Scientist: The target is an SCP domain-containing protein from Actinomycetes.

Target sequence: MNSQRSKAGCRAVRANSALQTAAQRHSADMAAKDYFSHTSKDGRTFADRIRAAGYRGSTIGENIAAGQSTASAVMRSWMASSGHRANILNCSFTALGVGHATGGSYGHYWTQDFGG

Starting antibody Fv: VH: EVQLLESGGGLVQPGGSLRLSCAASGFDFDDSTMSWVRQAPGKGLEWVSSILGSDDSTYYADSVKGRFTISRDNSKNTLYLQMNSLRAEDTAVYYCARLASGRGKKGYATAVWGQGTTVTVSS VL: QAVLTQPASLSASPGASASLTCTLRSGINVGLYNVYWYQQKPGSPPQYLLRYRSDSDKQQGSGVPSRFSGSKDASANAGILLISGLQSEDEADYYCMILLDSKWVFGGGTKLTVL

Predicted structure:
Amino acid sequence: MNSQRSKAGCRAVRANSALQTAAQRHSADMAAKDYFSHTSKDGRTFADRIRAAGYRGSTIGENIAAGQSTASAVMRSWMASSGHRANILNCSFTALGVGHATGGSYGHYWTQDFGG
Amino acid sequence: EVQLLESGGGLVQPGGSLRLSCAASGFDFDDSTMSWVRQAPGKGLEWVSSILGSDDSTYYADSVKGRFTISRDNSKNTLYLQMNSLRAEDTAVYYCARLASGRGKKGYATAVWGQGTTVTVSS
Amino acid sequence: QAVLTQPASLSASPGASASLTCTLRSGINVGLYNVYWYQQKPGSPPQYLLRYRSDSDKQQGSGVPSRFSGSKDASANAGILLISGLQSEDEADYYCMILLDSKWVFGGGTKLTVL
Repeated sequence: MNSQRSKAGCRAVRANSALQTAAQRHSADMAAKDYFSHTSKDGRTFADRIRAAGYRGSTIGENIAAGQSTASAVMRSWMASSGHRANILNCSFTALGVGHATGGSYGHYWTQDFGG
Repeated sequence: EVQLLESGGGLVQPGGSLRLSCAASGFDFDDSTMSWVRQAPGKGLEWVSSILGSDDSTYYADSVKGRFTISRDNSKNTLYLQMNSLRAEDTAVYYCARLASGRGKKGYATAVWGQGTTVTVSS
Repeated sequence: QAVLTQPASLSASPGASASLTCTLRSGINVGLYNVYWYQQKPGSPPQYLLRYRSDSDKQQGSGVPSRFSGSKDASANAGILLISGLQSEDEADYYCMILLDSKWVFGGGTKLTVL
């Protein structure tokens, strides 16, 4: 992640415990309830999840993926998608949380939550 | 009642283009993972492409990558497959399909297949 | 080195049971995957039968009789579709499928003949 941001001239993001909690909970929820969406089954948005986990920043973003069994495979997929790549290369983000869960139809569910 | 109905198949020359449509009803289309699967005459099932959930995550079989584009219009509950640079080996019945998924207490989202639309690539 | 291998054909008598196998390639552990099963009769689209991951995580397709069931044989690295009480209308092609790295991967199919 941070090597791709450095090539784009962005500062590194740092791990944030609230974003990590939100991302992990969402990956677990997608795996357990077998769905793939930025919106939880109870109607919460990723902004709602991030706020509920205690993150107070106003600049936020989220990437999700399903099926990749390794972090390197999921990063390749996100960097090949213009929408996902735009979040990774957004220099306004300073904080990151990552979630990974197994289960569901695709076997692996990944979430990146960004904050700035 | 869940239904999928494909259209847009036909006869086309090699190198030509077609756009397939799949009209969906009876389920939350925005949140579903949708796929195209094809079957050449006398052959087995071959997955073509998927679009996952409400996001732009798309995946393609190697045999079609760079030539085919999956997309959807949630306002019309319609899945699309844009097929360019068609080859004879793309001749098949093309099915639109939804993957089965779990939903909690009473119901599972069951898999659904459309009736198929035939694409013939011949000079 | 096919990802999923199914025997091309299988025959069984009415009233008997048929056990259709779907063997995963070495290095892909059947225990980690949902194995999806589909039936296709001549001239018709495929129809979903069931999904099996474990006895506590499985799904029967809508309207699919309970005589169709899924299981796994871990020592053979295979998914199994069992059809008990075979009927003439069970004569069809049967496909297995797994989701591998976000892609659908089908077996080559088994033609079941009921005689």

Colleague: The structures are computed, so every binding effect drawn from them is a prediction, not a measurement.

Scientist: Numbering sequentially along each chain, if I introduce heavy-chain D30K, does binding go down?

Colleague: Yes, predicted binding drops sharply, so the starting design stays as the reference. Heavy-chain Asp30, in CDR-H1, has no stable contact with the target, and the lysine variant cannot be placed reliably. The change reverses a charge, but direct contacts don't explain the loss.

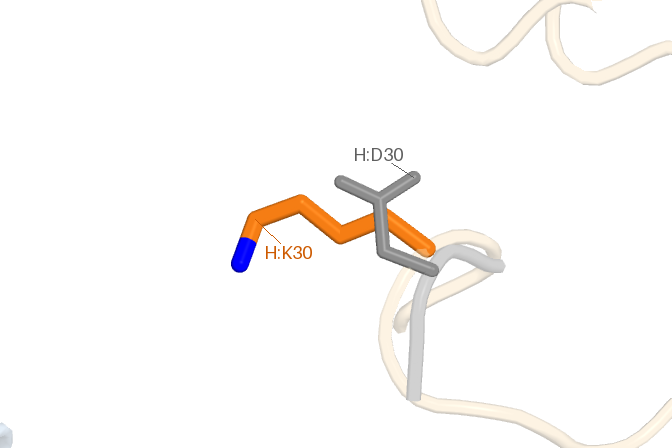
Heavy-chain D30K, with the old side chain gray and the new one orange; target residues, blue in close-ups, are too distant to appear here. Each close-up shows one of several predicted models, with close polar atoms joined by dashes; only those that persist from model to model count as bonds in the text.

Scientist: I only have budget for variants that improve binding. Does light-chain D101L qualify?

Colleague: It doesn't; modelled binding falls a long way. Light-chain Asp101, in CDR-L3, just grazes target Gly67 and Ser69. With leucine, no clear binding arrangement emerges. A greasy side chain may be a poor match for this polar stretch of target loop.

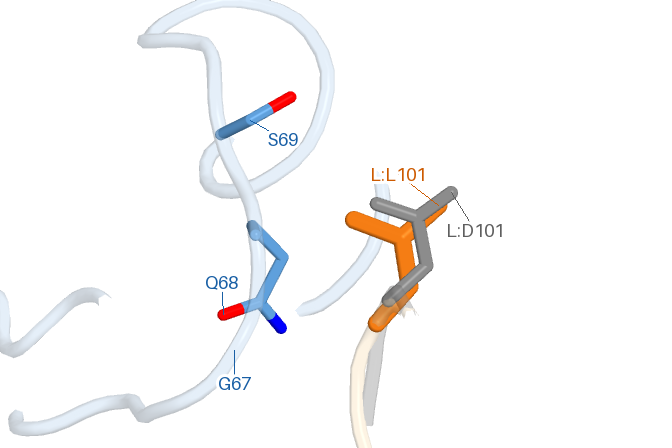
Light-chain D101L overlaid on the reference pose, beside target Gly67, Gln68 and Ser69.

Scientist: Would you expect heavy-chain G102A to destabilise the complex?

Colleague: Yes, the complex is likely destabilised. Heavy-chain Gly102, in CDR-H3, hydrogen-bonds through its backbone to target Asp34. The alanine variant's contacts are uncertain, but its added methyl group could restrict the backbone shapes that allow this bond.

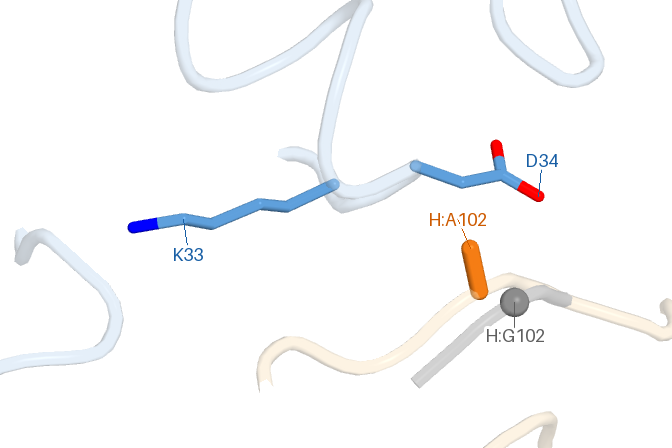
Heavy-chain G102A overlaid on the reference pose, beside target Lys33 and Asp34.

Scientist: Is light-chain N34K expected to increase affinity?

Colleague: No; a large decrease is expected. Light-chain Asn34, in CDR-L1, hydrogen-bonds to the backbone of target Gly104. The variant has no dependable placement. Lysine is longer and charged, so it probably cannot reproduce the short amide's geometry.

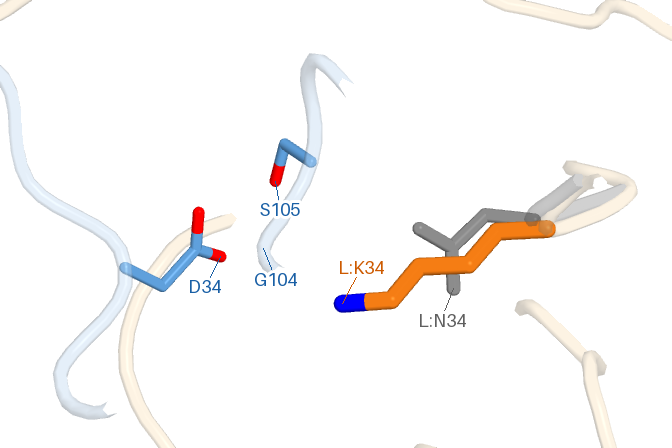
Light-chain N34K overlaid on the reference pose, beside target Asp34, Gly104 and Ser105.

Scientist: Tell me what heavy-chain L99Q does to affinity.

Colleague: It lowers predicted affinity greatly. Heavy-chain Leu99, in CDR-H3, rests against target Tyr106. Where glutamine would sit is unresolved, but its polar amide is plausibly harder to bury against that ring than leucine's hydrocarbon.

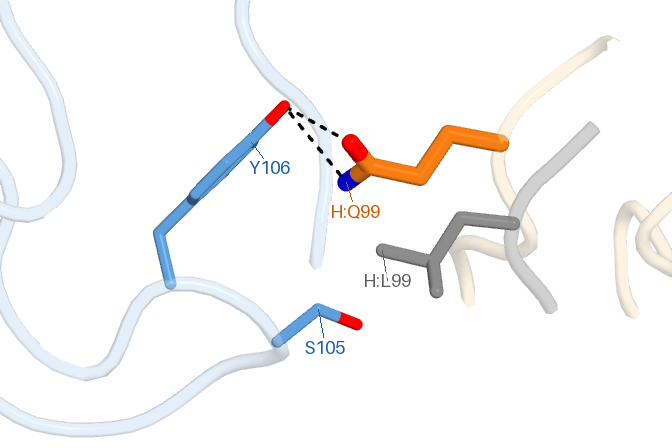
Heavy-chain L99Q with target Ser105 and Tyr106.

Scientist: If I introduce heavy-chain Y59F + L99Y, does binding go down?

Colleague: Yes, it is predicted to drop. Heavy-chain Tyr59, in CDR-H2, hydrogen-bonds to target Gln68, and phenylalanine lacks the hydroxyl for that. Replacing heavy-chain Leu99 with tyrosine might also crowd target Tyr106. The variant's geometry is unclear, and this step cannot separate the two effects.

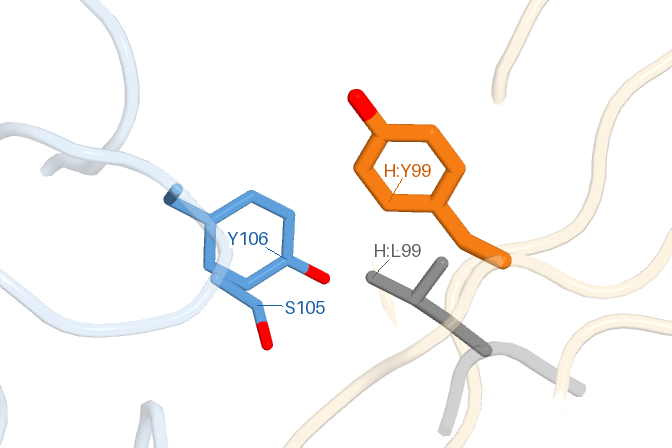
Heavy-chain L99Y with target Ser105 and Tyr106.

Scientist: Does heavy-chain L52F + G102R earn a place in my budget?

Colleague: It doesn't; computed binding is much weaker. Heavy-chain Leu52, in CDR-H2, nestles against target Phe36 and Tyr106, where phenylalanine may be too bulky. Arginine replaces the flexible heavy-chain Gly102 that bonds to target Asp34. Either could be responsible, and there is no trustworthy model of the new contacts.

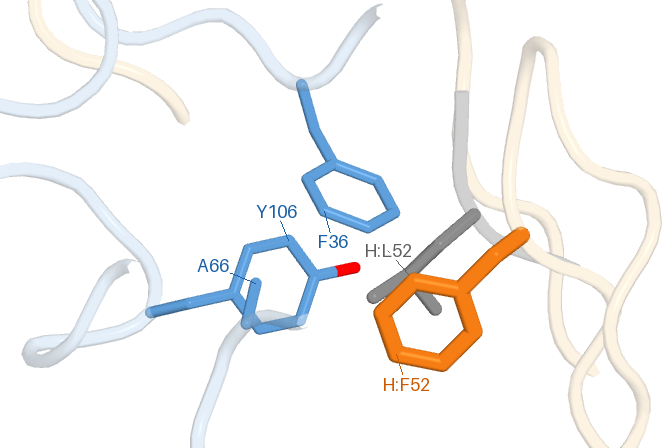
Heavy-chain L52F with target Phe36, Ala66 and Tyr106.

Scientist: Would light-chain Y36L destabilise the complex?

Colleague: Yes, likely by a lot. Light-chain Tyr36, in CDR-L1, hydrogen-bonds to target Ser105. Leucine has neither the reach nor the hydroxyl, which may account for the loss, though how this variant meets the target is uncertain.

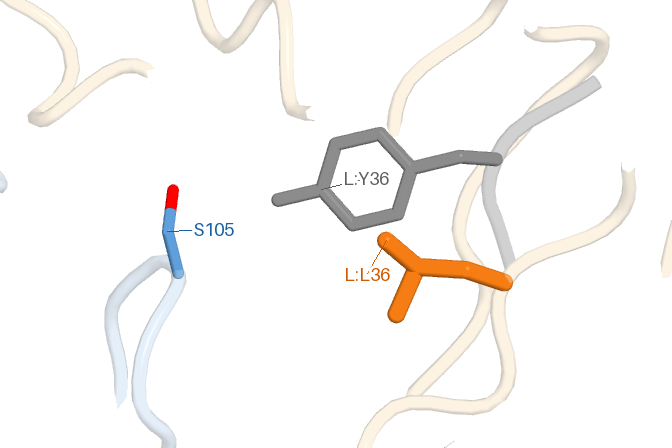
Light-chain Y36L with target Ser105.

Scientist: Should I expect higher affinity from light-chain R53Y?

Colleague: No; expect a steep decrease. Light-chain Arg53, in CDR-L2, only brushes target Gly103 and Gly104, and the variant finds no convincing fit. A rigid ring may suit that loop less than a flexible, charged chain, but such faint contacts explain little.

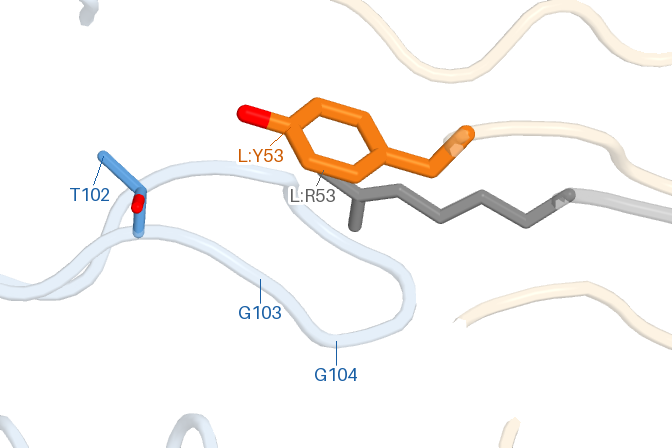
Light-chain R53Y with target Thr102, Gly103 and Gly104.

Scientist: What does light-chain R53S + S102I do to affinity?

Colleague: It lowers modelled affinity substantially, leaving the starting design as the reference. Serine removes the reach and charge of light-chain Arg53. Light-chain Ser102, in CDR-L3, hydrogen-bonds to the backbone of target Ala66, which isoleucine's side chain cannot do. The new contacts are unresolved, and the blame can't be divided.

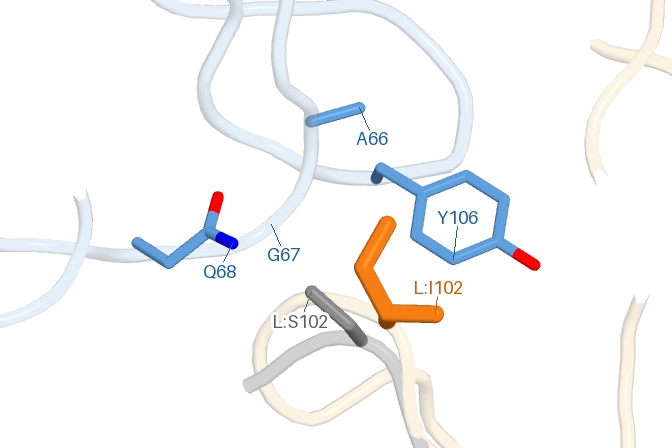
Light-chain S102I overlaid on the reference pose, beside target Ala66, Gly67, Gln68 and Tyr106.

Scientist: So if I introduce light-chain L99I, does binding go down?

Colleague: No, predicted binding goes up, and this becomes the reference. Light-chain Leu99, in CDR-L3, lies against target Ser105 and Tyr106; isoleucine keeps only the Tyr106 contact. The gains appear elsewhere. Heavy-chain Asp31 forms a salt bridge with target Lys41, the heavy-chain Ala100 backbone hydrogen-bonds to target Ser105, and light-chain Trp104 hydrogen-bonds to target Tyr106. Moving the branch closer to the backbone while staying nonpolar may let both chains settle more snugly.

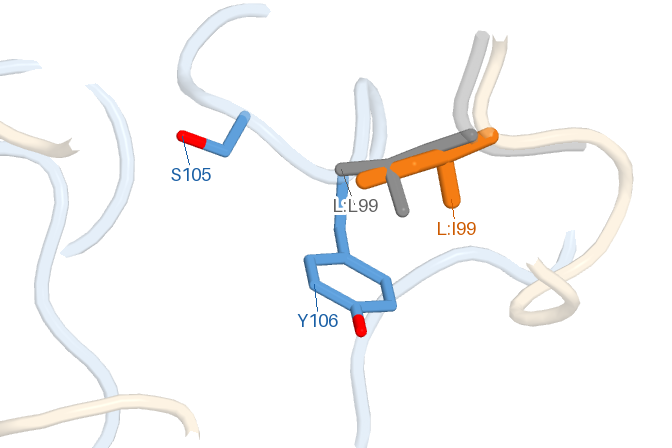
Light-chain L99I with target Ser105 and Tyr106.

Scientist: On that reference, does heavy-chain D55R + light-chain R53N qualify for my budget?

Colleague: It doesn't; computed binding goes down. Heavy-chain Asp55, in CDR-H2, touches target Phe36, His38 and Ile64 and hydrogen-bonds to that histidine. Arginine there holds no lasting contact. Light-chain Asn53 also loses arginine's glancing touch on target Gly103, and the antibody shifts position. A long, positive residue may not fit where the short acid does, but neither change is tested alone.

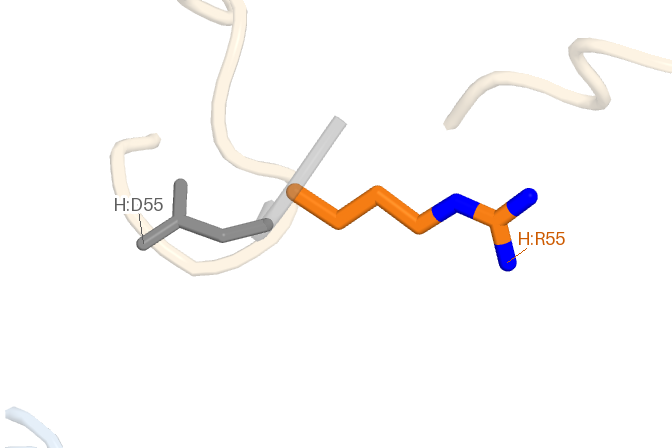
Heavy-chain D55R, with the reference overlaid on the new pose and no target residue near enough to draw.

Scientist: Would you expect heavy-chain T33P to destabilise the complex?

Colleague: No, it is likely stabilised greatly, and the change joins light-chain L99I in the reference. Heavy-chain Thr33, in CDR-H1, contacts target Tyr106, whereas proline lies against both target Phe36 and Tyr106. Proline's ring pairs well with aromatic faces and may also stiffen the loop. That apparently outweighs heavy-chain Asp55 losing its hydrogen bond to target His38 and its contact with target Ile64.

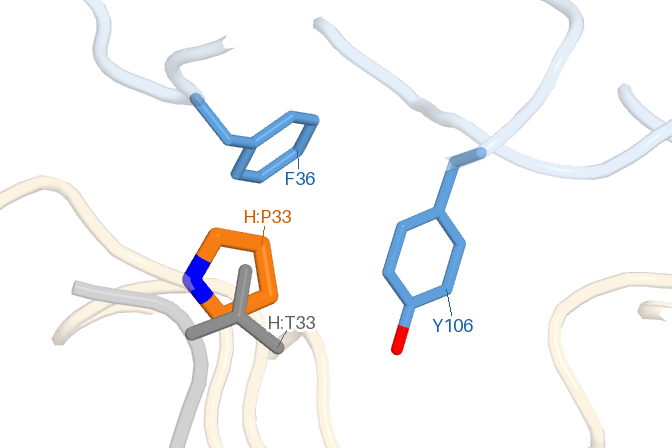
Heavy-chain T33P with target Phe36 and Tyr106.

Scientist: Is light-chain I99T expected to increase affinity?

Colleague: No; a large decrease is expected. Threonine still touches target Tyr106, as isoleucine does. Elsewhere, heavy-chain Asp31 gains a hydrogen bond to target Ser37 but leaves target Tyr35. Backbone hydrogen bonds also vanish between heavy-chain Gly102 and target Asp34, and between light-chain Ser102 and target Gly67. Threonine branches like isoleucine but is smaller and polar, so this position seems to need nonpolar bulk as well as shape.

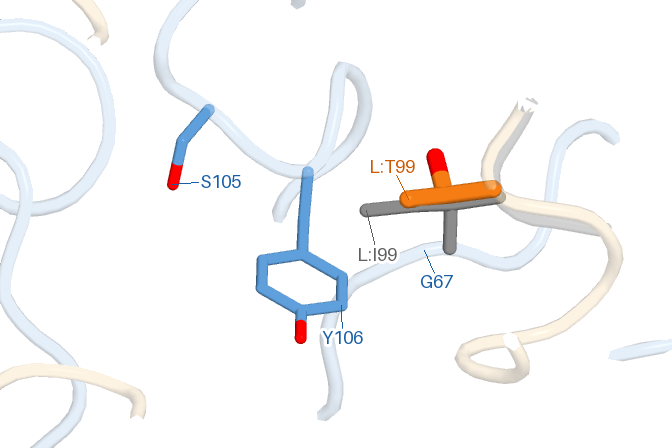
Light-chain I99T with target Gly67, Ser105 and Tyr106.

Scientist: Tell me what heavy-chain D56H does to affinity.

Colleague: It lowers predicted affinity sharply. Heavy-chain Asp56, in CDR-H2, skims target Ser81, Gly83 and His84, while histidine makes no persistent contact. Heavy-chain Asp55 regains target Ile64, but heavy-chain Leu52 loses target Ala66. The small acid may help position the loop, although these modest shifts don't fully explain so large a fall.

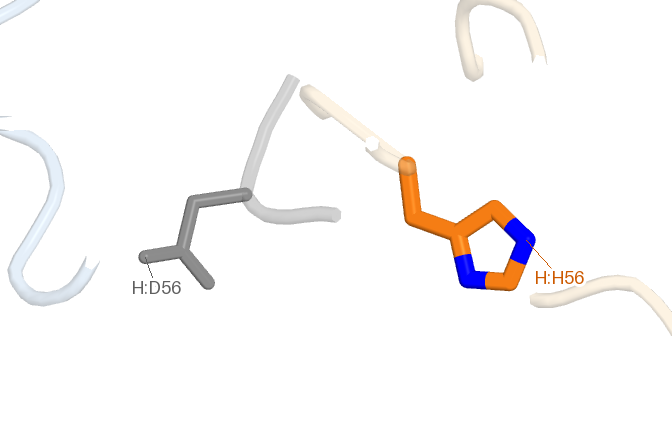
Heavy-chain D56H, with the reference overlaid on the new pose and no target residue near enough to draw.

Scientist: If I introduce heavy-chain L99I + light-chain S102E, does binding go down?

Colleague: Yes, modelled binding drops steeply, so the reference stands. Heavy-chain Ile99 keeps leucine's contacts with target Ser105 and Tyr106. Light-chain Ser102 hydrogen-bonds to target Gln68 and the backbones of target Ala66 and Gly67; glutamate keeps Gln68 and reaches target Ser77, on a helix, but gives up the backbone bonds. Heavy-chain Asp31, Leu52 and Tyr59 also lose target Tyr35, Ala66 and Gln68, respectively. The longer glutamate may push the surfaces apart, though this step doesn't isolate it.

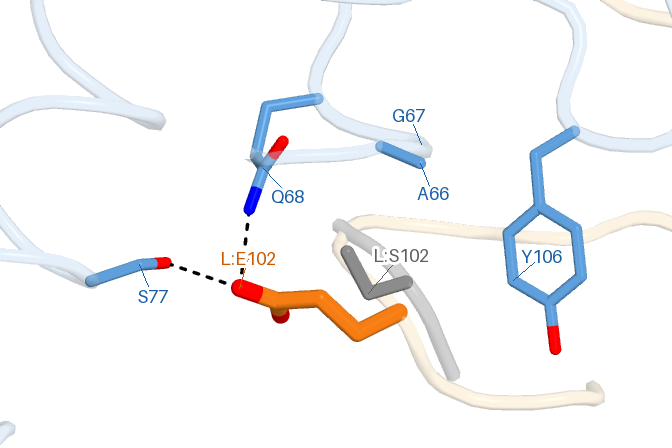
Light-chain S102E with target Ala66, Gly67, Gln68, Ser77 and Tyr106.

Scientist: Does heavy-chain S54D + R103K qualify for my budget?

Colleague: It qualifies; predicted binding goes up, and both changes enter the reference. Heavy-chain Ser54, in CDR-H2, has no consistent contact going into this step. Aspartate sits against target Ser37 and hydrogen-bonds to it and to the backbone of target His38, a natural role for a carboxylate. In CDR-H3, heavy-chain Arg103 lies near the similarly positive target Lys41, whereas its lysine replacement makes no regular contact. New hydrogen bonds, eased repulsion or both could explain the gain.

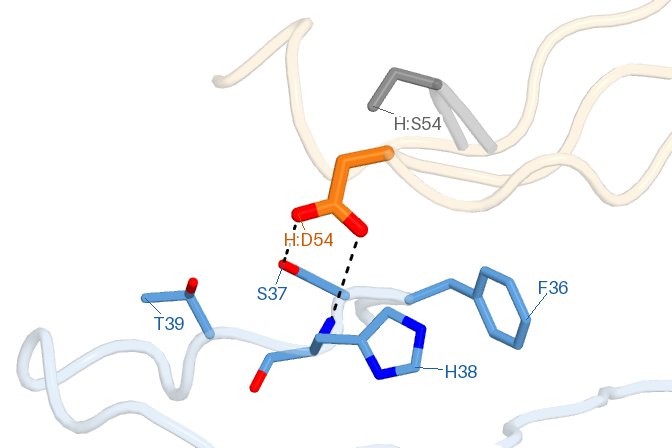
Heavy-chain S54D with target Phe36, Ser37, His38 and Thr39.

Scientist: Which design ranks highest overall?

Colleague: The one carrying light-chain L99I and heavy-chain T33P + S54D + R103K. It is predicted to bind far better than the start, with a confidently modelled interface.

Its sequence: VH: EVQLLESGGGLVQPGGSLRLSCAASGFDFDDSPMSWVRQAPGKGLEWVSSILGDDDSTYYADSVKGRFTISRDNSKNTLYLQMNSLRAEDTAVYYCARLASGKGKKGYATAVWGQGTTVTVSS VL: QAVLTQPASLSASPGASASLTCTLRSGINVGLYNVYWYQQKPGSPPQYLLRYRSDSDKQQGSGVPSRFSGSKDASANAGILLISGLQSEDEADYYCMIILDSKWVFGGGTKLTVL

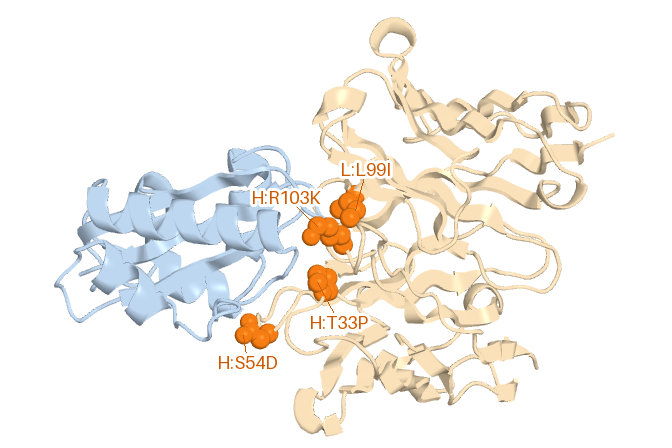
The whole final complex, with the target pale blue, the antibody pale orange and side chains that differ from the start as orange spheres.

Scientist: What does this target want from a binder?

Colleague: The predictions favor closely fitted nonpolar side chains around target Phe36 and Tyr106. Heavy-chain Pro33 and Leu52 touch both rings, while heavy-chain Leu99 and light-chain Ile99 add cover on the tyrosine, and light-chain Trp104 hydrogen-bonds to it.

Around that core, they favor polar groups of suitable length for the target's loops. Light-chain Asn34, Tyr36 and Arg53 engage the backbone between target Gly104 and Gly107. The small light-chain Ser102 meets target Ala66 through Gln68, and heavy-chain Tyr59 also reaches that glutamine. Acids suit the heavy-chain side: Asp28 and Asp31 pair with target Lys41, Asp54 bonds to target Ser37 and His38, and Asp55 to target His84.

They disfavor polar replacements at position 99 of either chain, removing the light chain's hydrogen-bonding groups, and adding a side chain at heavy-chain Gly102. Nor does sparse contact make a position free to change: replacing heavy-chain Asp30 or Asp56, or light-chain Arg53 or Asp101, can carry a large predicted cost.